# Fitting an antibody to a bacterial endonuclease domain

A protein surface that mixes charged side chains with nonpolar patches poses a chemical problem: a binder must cover the nonpolar parts without stripping water from polar groups that then have no partner. The target here, a bacterial endonuclease domain-containing protein, presents such a surface, largely helical, to an antibody Fv.

Target sequence: MTAAEKRLWYRLRAHRFLGLSIRRQAPIGPFIADFLIPAHRLIIEVDGGRHGGVPDMARDAWLAGCGYHTLRFWNDEVMCNLPGVLQRIAEEVAE

Starting design: VH: QVQLVESGGGVVKPGGSLRVSCVVSGFTISIYIMHWVRQAPGKGLEWVSSIYPLIGSTNYAESVKGRFTISRDNAKNSLYLQMNSLRAEDTAVYYCARTGVSEGALNWFDPWGQGTLVTVSS VL: QAVVTQPPSVSGAPGQRVIISCTGSGSSLMGIMSVHWYQQLPGTAPKLLIYGNNNRPSGVPDRFSGSKSGTSASLAITGLQAEDEADYYCQSLGPGSTSVFGGGTKLTVL

The two are predicted to dock like this:
């Protein structure tokens, strides 16, 4: 796990975030999600670069076809604005 | 139709207190990040405070820390800024704003209210 | 201290292209975080113009564009029109989840 992923996981683990069960490095079909909130079919990805290119589009389309929604954050957003990241995740699950 | 309407501005003496309000419609204030931004007459924009309601966090510009308090009333769908120990340099139009709605961008303001004027004068 | 600097004024004739710069220094996070731009017409509230460095919200003409390189960002306005006469502000994240505005640039259409 990257430094950003470790920082986010510390806030998400052990039902610390809204009492939710959150899994890290969760296998979903042929892919592994950085974090998964199963109750909301919500995938959270923390990326070092803005996009991984064409494979990321195909991955997201496949996961969306399976009913998952993906929320992406940059490493720098997690490191420099963790409150904003957590608030954005909370907004998504409240919907 | 998202709308933000500020009120409660007026004239107050230095050292006094005033509370400005922002009533919102078209979204629920209980779950979205809200901000106060001010603009002294003839001057630029200055961020004042933000509230992160779902994680229970607030934040303040250094120039107002300890004197101003951001809060909300979910039942009234209203945002507040309590301003204490007011100074002449706090004279400004006070705008409320929401964090904009888009994936991956967390720190921009859309929409804005039209503002309410606070004048601190002897 | 996070500092975001803009030129106090720029001008251009109708139809011309103008560029408004925005530079971060000190503890500014402009080098790693997105920059956003706002237009403020005289006597009105600010309005979002560009977000996330280069995205236009619905209703903003494509003659407005944004870019960022390192600690410097630019707003470009092509086909300048009289109604573009306004104050323009850039904004980015500062330390501790603060927000930092540039000082503003007055655009005069000649």
């Amino acid at each position: 796990m990257t430094a950003a992923e470790k920082r986010l996981w510390y806030r998400l683990r052990a039902h610390r975030f809204l009492g939710l069960s959150i899994r890290r490095q969760a296998p979903i079909g042929p892919f592994i999600a950085d974090f998964l909130i199963p109750a909301h079919r919500l995938i959270i990805e923390v990326d070092g670069g803005r996009h991984g290119g064409v494979p990321d589009m195909a991955r997201d389309a496949w996961l969306a076809g399976c009913g998952y929604h993906t929320l992406r954050f940059w490493n720098d957003e997690v490191m420099c604005n963790l409150p904003g990241v957590l608030q954005r995740i909370a907004e998504e699950v409240a919907e | 139709q998202v709308q933000l309407v500020e009120s409660g501005g007026g004239v107050v003496k230095p050292g006094g207190s005033l509370r400005v309000s922002c009533v919102v419609s078209g979204f629920t204030i209980s779950i979205y990040i809200m901000h106060w931004v001010r603009q002294a007459p003839g001057k630029g924009l200055e961020w004042v405070s933000s509230i992160y309601p779902l994680i229970g966090s607030t934040n303040y510009a250094e120039s107002v820390k300890g004197r101003f308090t951001i809060s909300r009333d979910n039942a009234k769908n209203s945002l507040y800024l309590q301003m204490n120990s007011l100074r002449a340099e706090d004279t400004a139009v006070y705008y409320c704003a929401r964090t904009g709605v888009s994936e991956g961008a967390l720190n921009w303001f859309d929409p804005w209210g039209q503002g309410t004027l606070v004048t601190v004068s002897s | 201290q996070a500092v975001v600097t803009q030129p106090p004024s720029v001008s251009g004739a109708p139809g011309q292209r103008v560029i408004i710069s925005c530079t971060g220094s000190g503890s500014s996070l402009m080098g790693i975080m997105s920059v956003h731009w706002y237009q403020q017409l005289p006597g009105t509230a600010p309005k979002l113009l560009i977000y996330g460095n280069n995205n236009r919200p619905s209703g903003v003409p494509d003659r407005f564009s944004g870019s960022k390189s390192g600690t410097s960002a630019s707003l470009a306005i092509t086909g300048l029109q009289a109604e573009d006469e306004a104050d323009y502000y850039c904004q980015s994240l500062g330390p501790g989840s603060t927000s930092v505005f540039g000082g503003g640039t007055k655009l005069t259409v000649l």

Every structure and outcome described here is computed, and none is measured. Binder residues are marked HC (heavy chain) or LC (light chain), unmarked residues belong to the target, and numbering is sequential along each chain. Each variant is made from, and compared with, the best design so far, called the incumbent.

## 1. LC I32F

Problem: LC I32, in CDR-L1, only grazes target D76 and C80. What does phenylalanine do here?

Solution: The variant ranks better and becomes the incumbent. LC F32 rests against both residues, and neighboring LC M33 gains contact with C80. The larger side chain probably spans a gap that isoleucine leaves open.

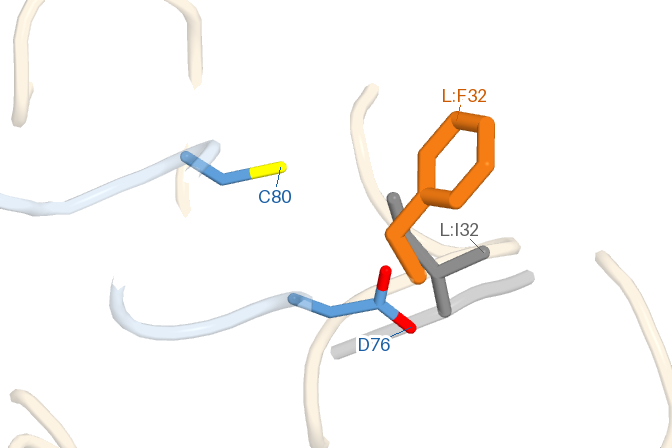
LC I32F beside target D76 and C80, with the old side chain gray, the new one orange and target residues blue. These views use one predicted model apiece and draw its polar contacts as dashes; the text goes by what most predictions agree on, which may be fewer bonds.

## 2. HC A105S

Problem: HC A105, in CDR-H3, lies against F73, G84 and V85 and makes backbone hydrogen bonds with E77 and N81. How does serine compare?

Solution: The calculation disfavors it, so alanine stays. Serine retains only a faint contact with E77, although HC I55 gains a backbone hydrogen bond to Q87 and HC L106 meets G84. This snug, largely nonpolar spot seems to accommodate a hydroxyl poorly.

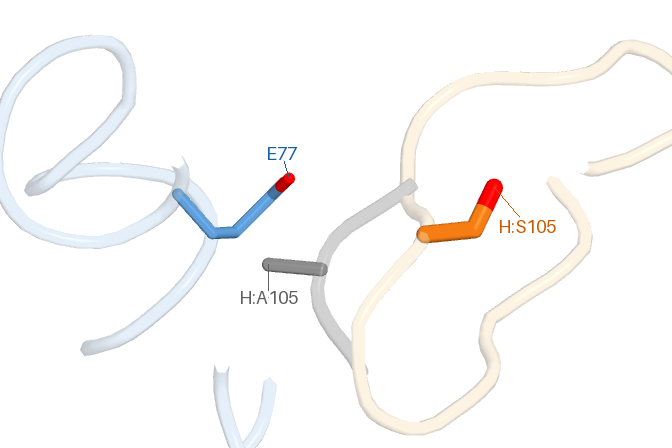
HC A105S near target E77, with the old binder laid onto the new pose.

## 3. HC I31L

Problem: HC I31, in CDR-H1, touches E91 and has a backbone hydrogen bond with Q87. What follows from using its isomer, leucine?

Solution: The replacement is predicted to destabilize the complex and is dropped. The hydrogen bond survives, but the E91 contact goes, as does that of LC F32 with C80. Branching position may matter, though the local contacts do not explain the light-chain change.

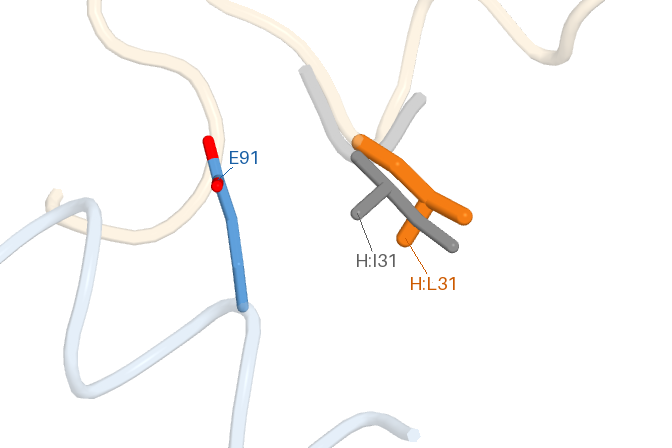
HC I31L beside target E91.

## 4. HC P53L/L54V

Problem: In CDR-H2, HC P53 brushes Q87, while HC L54 covers Q87, A90 and E91 and forms a backbone hydrogen bond with Q87. How do leucine and valine fare in their places?

Solution: The variant ranks far worse and is discarded. It cannot be placed reliably on the target, so its contacts are unknown. Losing proline's rigidity or leucine's reach could be responsible, but the two cannot be separated.

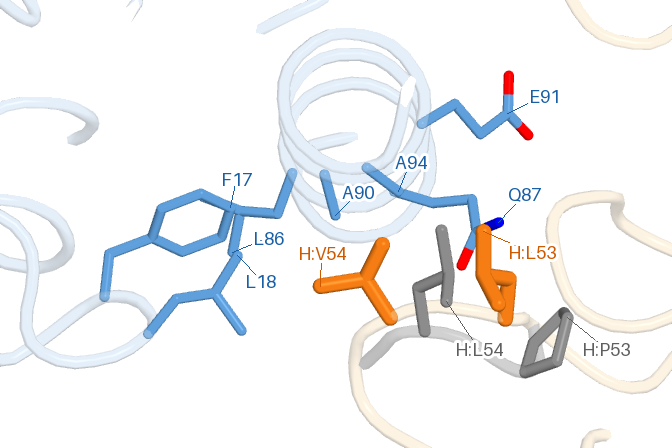
HC P53L/L54V laid onto the earlier design's pose, near target residues including Q87, A90 and E91.

## 5. HC S57F

Problem: HC S57, also in CDR-H2, has no consistent contact with the target. What is the effect of phenylalanine?

Solution: The calculation strongly favors this variant, and the new incumbent carries HC S57F alongside LC I32F. The ring settles against P83, already touched by HC Y52 and HC I55. Aromatic faces pair well with proline rings, so the gain likely comes from extending this nonpolar cluster.

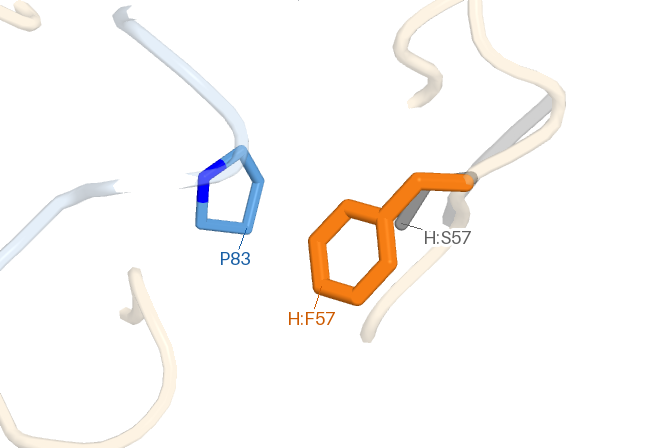
HC S57F beside target P83.

## 6. HC I33Y/S102Q

Problem: HC I33, in CDR-H1, leans on Q87, and HC S102, in CDR-H3, has a backbone hydrogen bond with R88. What happens with tyrosine and glutamine, respectively?

Solution: Together they are predicted to destabilize the complex greatly, and neither is kept. No dependable binding arrangement emerges. Both side chains grow, which suggests crowding, but neither can be singled out.

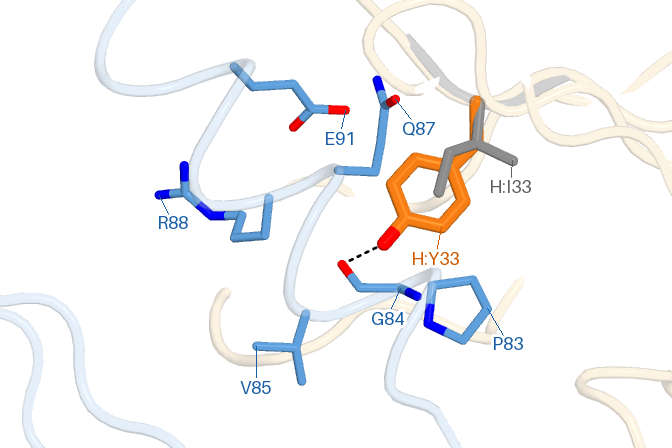
HC I33Y with target P83, G84, V85, Q87, R88 and E91.

## 7. HC L54F/LC F32Q

Problem: HC L54 contacts Q87, A90 and E91, while LC F32 contacts D76 and C80. How does a variant with phenylalanine at the first position and glutamine at the second rank?

Solution: It ranks worse, and the incumbent stands. HC F54 keeps the backbone hydrogen bond to Q87, but its packing moves outward to A90, E91 and A94. HC P53 gains contact with Q87, and HC Y52 loses G84. LC Q32 still touches D76 and C80. Either an altered CDR-H2 fit or a more polar cover for C80 could explain the cost.

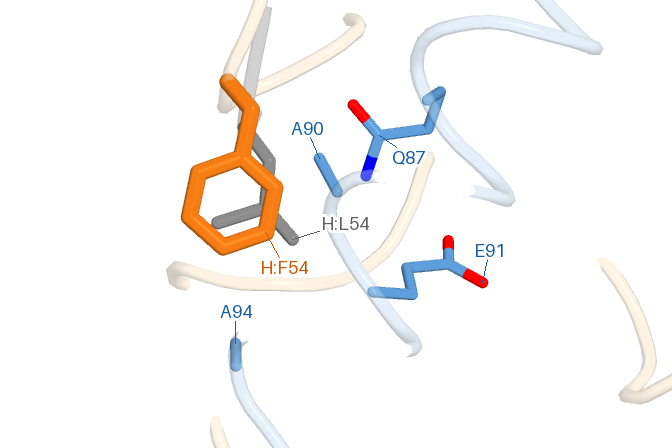
HC L54F with target Q87, A90, E91 and A94.

## 8. HC L54Y/LC N53T

Problem: HC L54 lies across Q87, A90 and E91, whereas LC N53, in CDR-L2, has no regular target partner. What do tyrosine and threonine bring?

Solution: The pair is strongly disfavored by the calculation and is set aside. Tyrosine keeps leucine's partners and HC P53 gains contact with Q87, but HC I31 loses its backbone hydrogen bond to Q87. LC T53 remains unengaged, so the bulky tyrosine is the likelier cause, though it is not tested alone.

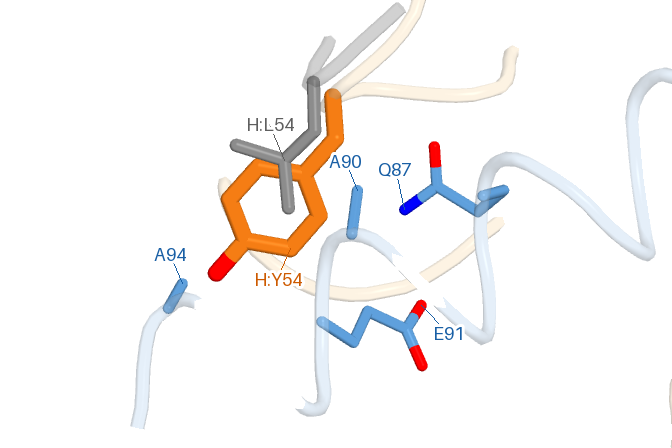
HC L54Y with target Q87, A90, E91 and A94.

## 9. HC L54H

Problem: HC L54, with the same contacts to Q87, A90 and E91, is now the only residue changed. How does histidine do?

Solution: Histidine ranks far worse, so leucine remains. It touches the same residues and keeps the backbone hydrogen bond, while HC P53 gains Q87 and HC Y52 loses G84. These small changes hardly explain so large a drop. A flat, polar ring may simply match this helical surface less well than an aliphatic side chain.

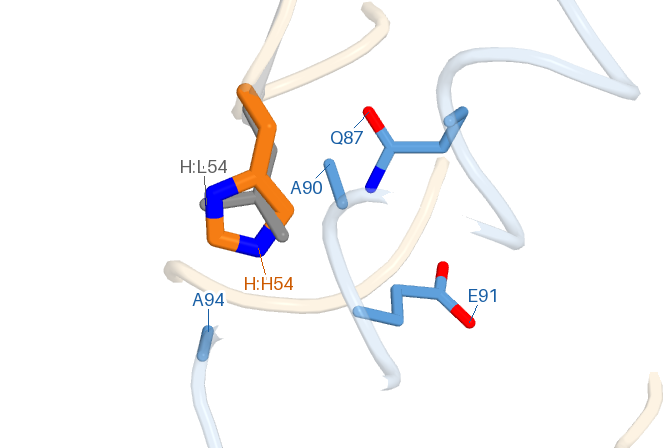
HC L54H with target Q87, A90, E91 and A94.

## 10. LC S97G

Problem: LC S97, in CDR-L3, hydrogen bonds to N81. What is the result with glycine?

Solution: Glycine is predicted to destabilize the complex and is not adopted. The position no longer engages the target. Loss of the hydrogen bond is the simplest explanation, perhaps compounded by a more flexible loop.

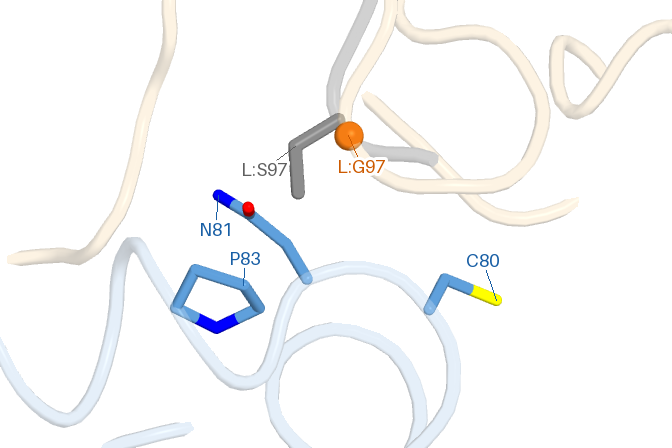
LC S97G with target C80, N81 and P83.

## 11. LC S97R

Problem: Suppose LC S97, the hydrogen-bond partner of N81, becomes arginine instead. How does that compare with the incumbent?

Solution: The calculation strongly disfavors it, and serine stays. Arginine gives up N81 for contact with P83, and the binder repositions. CDR-H1 picks up contacts with P83, Q87 and A90, but HC I31 loses its hydrogen bond to Q87, and HC Y52 leaves G84 and Q87. The long side chain probably cannot fit without disturbing the heavy chain's seating.

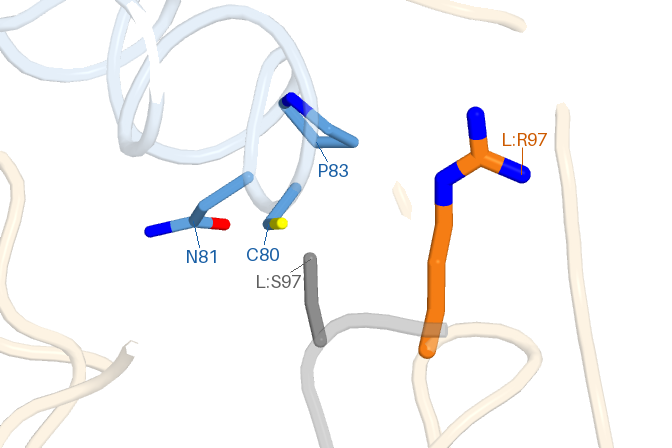
LC S97R with target C80, N81 and P83.

## 12. HC I55T

Problem: HC I55, in CDR-H2, sits among P83, L86 and Q87. What does threonine, also beta-branched, do there?

Solution: This variant ranks far worse and is dropped. Threonine still reaches L86 and Q87 but no longer P83. Being shorter and more polar, it likely covers the hydrophobic patch poorly.

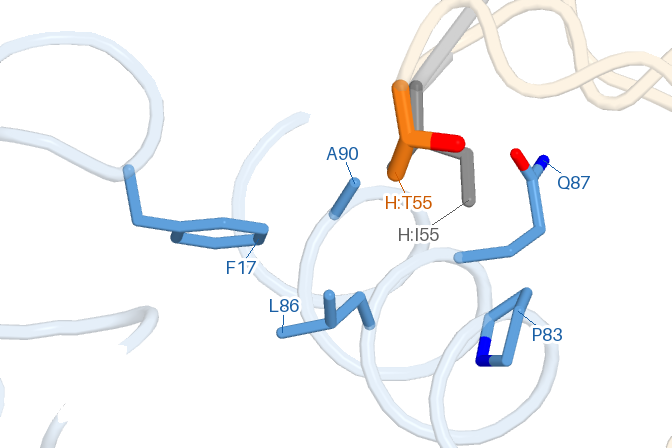
HC I55T with target F17, P83, L86, Q87 and A90.

## 13. HC Y52R/LC L93I

Problem: HC Y52 spreads over P83, G84 and Q87, and LC L93, in CDR-L3, touches C80 and N81. How do arginine and isoleucine fare in these roles?

Solution: They are predicted to destabilize the complex severely, so the incumbent holds. The binder's placement is too uncertain for contacts to be read. Exchanging an aromatic ring for a charge is the more drastic change, but the blame cannot be assigned from this pair.

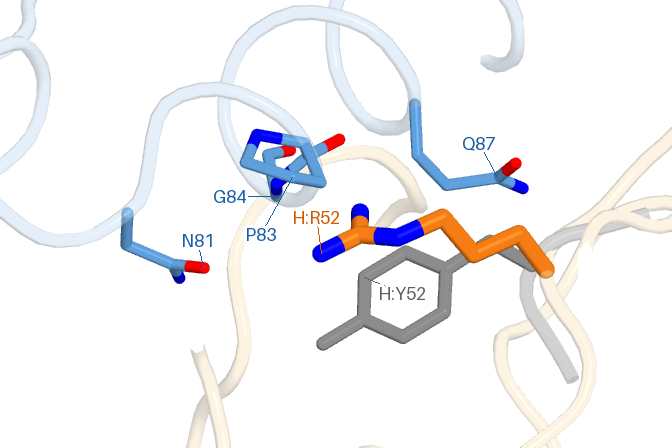
HC Y52R laid onto the earlier design's pose, with target N81, P83, G84 and Q87.

## 14. HC Y32W/I33L

Problem: In the incumbent, HC Y32 skims Q87 and E91, and HC I33 rests on Q87. What do tryptophan and leucine change?

Solution: The ranking is essentially unchanged, and the incumbent is retained. HC W32 meets E91 and E95, and HC L33 forms a backbone hydrogen bond with E91. Other gains include a backbone hydrogen bond between HC G104 and target W74, but HC A105 loses its F73 contact and its hydrogen bonds to E77 and N81. Gains and losses appear to cancel.

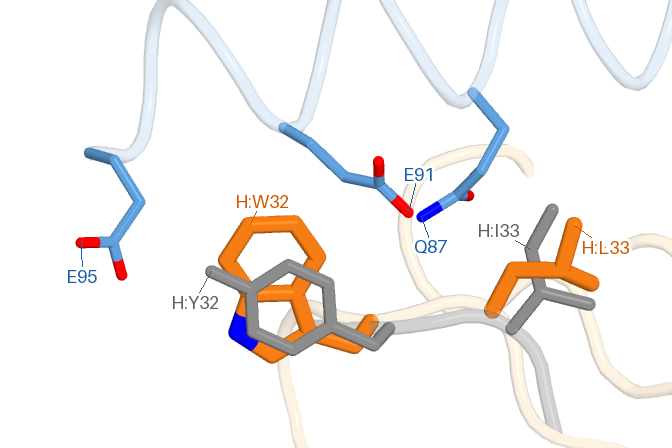
HC Y32W/I33L with target Q87, E91 and E95.

## 15. HC F57T

Problem: HC F57 lies against P83. What happens when threonine takes its place?

Solution: Threonine is disfavored by the calculation, so phenylalanine stays. Like the original serine, it makes no lasting contact with the target. This supports the inference that the position benefits from a side chain large enough to reach P83.

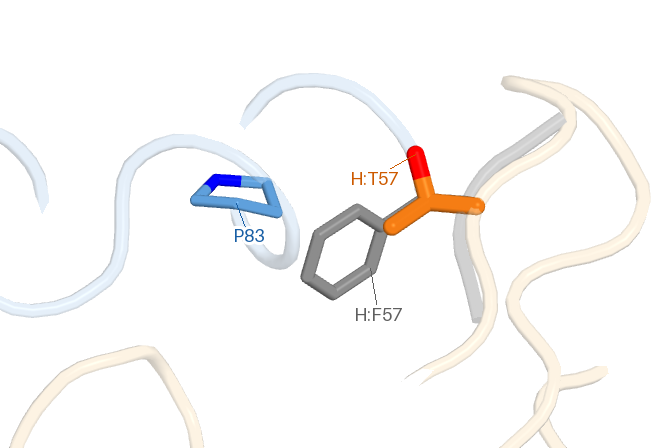
HC F57T beside target P83.

## 16. HC Y52D

Problem: HC Y52 contacts P83, G84 and Q87. How does aspartate perform as a single replacement?

Solution: It ranks worse and is not kept. Aspartate only just reaches P83, and the binder sits differently. CDR-H1 finds some new contacts, but Q87 loses its contact with HC I33 and its backbone hydrogen bonds with HC I31 and HC L54. The tyrosine ring probably helps align the surrounding loops on Q87.

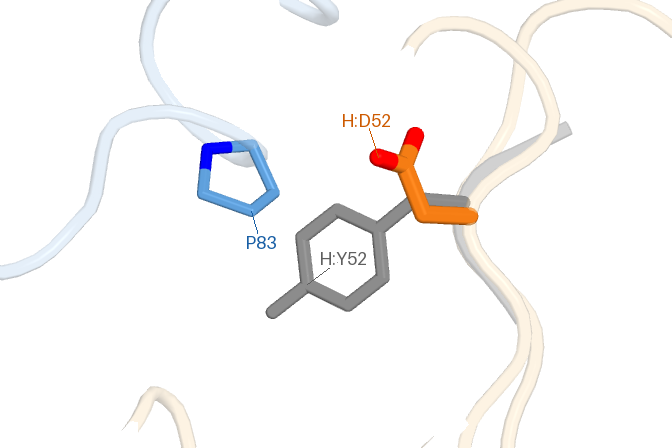
HC Y52D near target P83, with the old binder laid onto the new pose.

## 17. LC L93S

Problem: LC L93 touches C80 and N81. What is the effect of a small, polar serine?

Solution: The calculation shows no clear preference, and the incumbent keeps leucine. Serine has no persistent target contact, so leucine's contacts apparently contribute little. A residue can lie in an interface without carrying it.

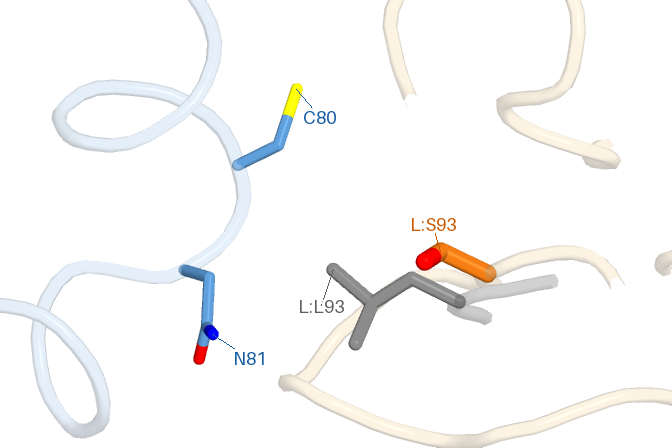
LC L93S with target C80 and N81.

## 18. HC L106R/LC F32R

Problem: In the incumbent, HC L106, in CDR-H3, makes only glancing contact with E77, while LC F32 rests against D76 and C80. What happens when both become arginine?

Solution: The pair is predicted to stabilize the complex, and the variant becomes the incumbent. LC R32 preserves both contacts and adds a salt bridge to D76. HC R106 forms a salt bridge with E91 while lying against R88, a nearby like charge. HC A105 gains packing with E77 but loses its hydrogen bond to N81. The new charge pairs plausibly outweigh these costs, although neither replacement can be credited alone.

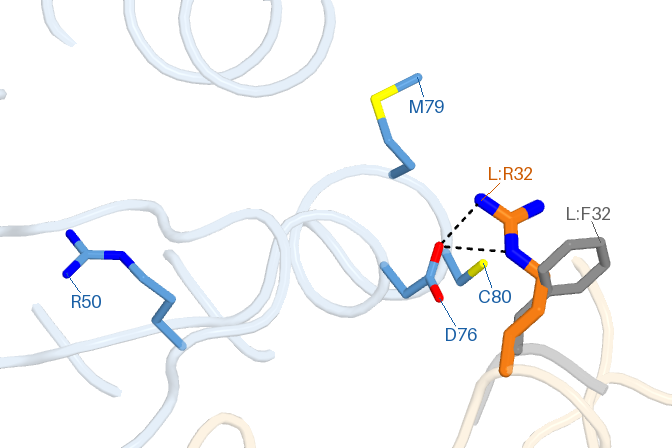
LC F32R with target R50, D76, M79 and C80.

## The resulting design

The best design overall carries HC S57F/L106R and LC I32R, the last superseding the earlier phenylalanine. It ranks far better than the start, and its interface is predicted with confidence.

Final design: VH: QVQLVESGGGVVKPGGSLRVSCVVSGFTISIYIMHWVRQAPGKGLEWVSSIYPLIGFTNYAESVKGRFTISRDNAKNSLYLQMNSLRAEDTAVYYCARTGVSEGARNWFDPWGQGTLVTVSS VL: QAVVTQPPSVSGAPGQRVIISCTGSGSSLMGRMSVHWYQQLPGTAPKLLIYGNNNRPSGVPDRFSGSKSGTSASLAITGLQAEDEADYYCQSLGPGSTSVFGGGTKLTVL

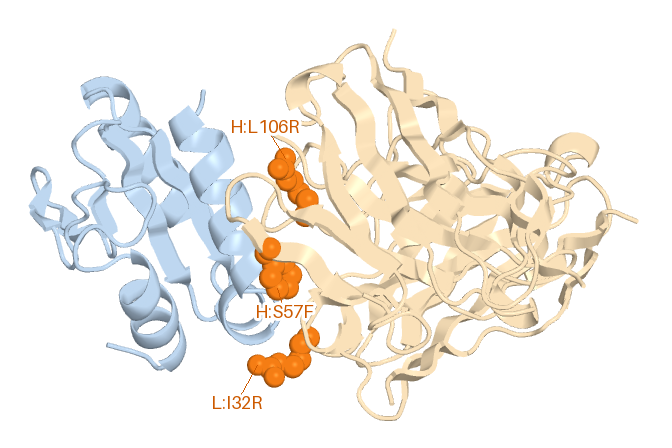
The whole final complex, with the target pale blue, the binder pale orange and side chains that differ from the start as orange spheres.

## What this target wants from a binder

The predictions favor a nonpolar CDR-H2 surface over the target helix from P83 to E91: aromatic rings at HC 52 and HC 57 around P83, isoleucine at HC 55 against P83 and L86, and leucine at HC 54 beside A90. Target Q87 is held by backbone hydrogen bonds with HC I31 and HC L54.

Near N81 they favor small residues, with alanine at HC 105 and a hydrogen-bonding serine at LC 97. Arginines at LC 32 and HC 106, tested only together, are favored opposite the acidic D76 and E91. LC 93 tolerates serine, and HC Y32W/I33L makes little difference.

The calculations argue against small polar residues at HC 52, 55 or 57, a hydroxyl at HC 105, leucine at HC 31, and glycine or arginine at LC 97. Every variant with a ring at HC 54 is also disfavored, though only histidine is tested alone.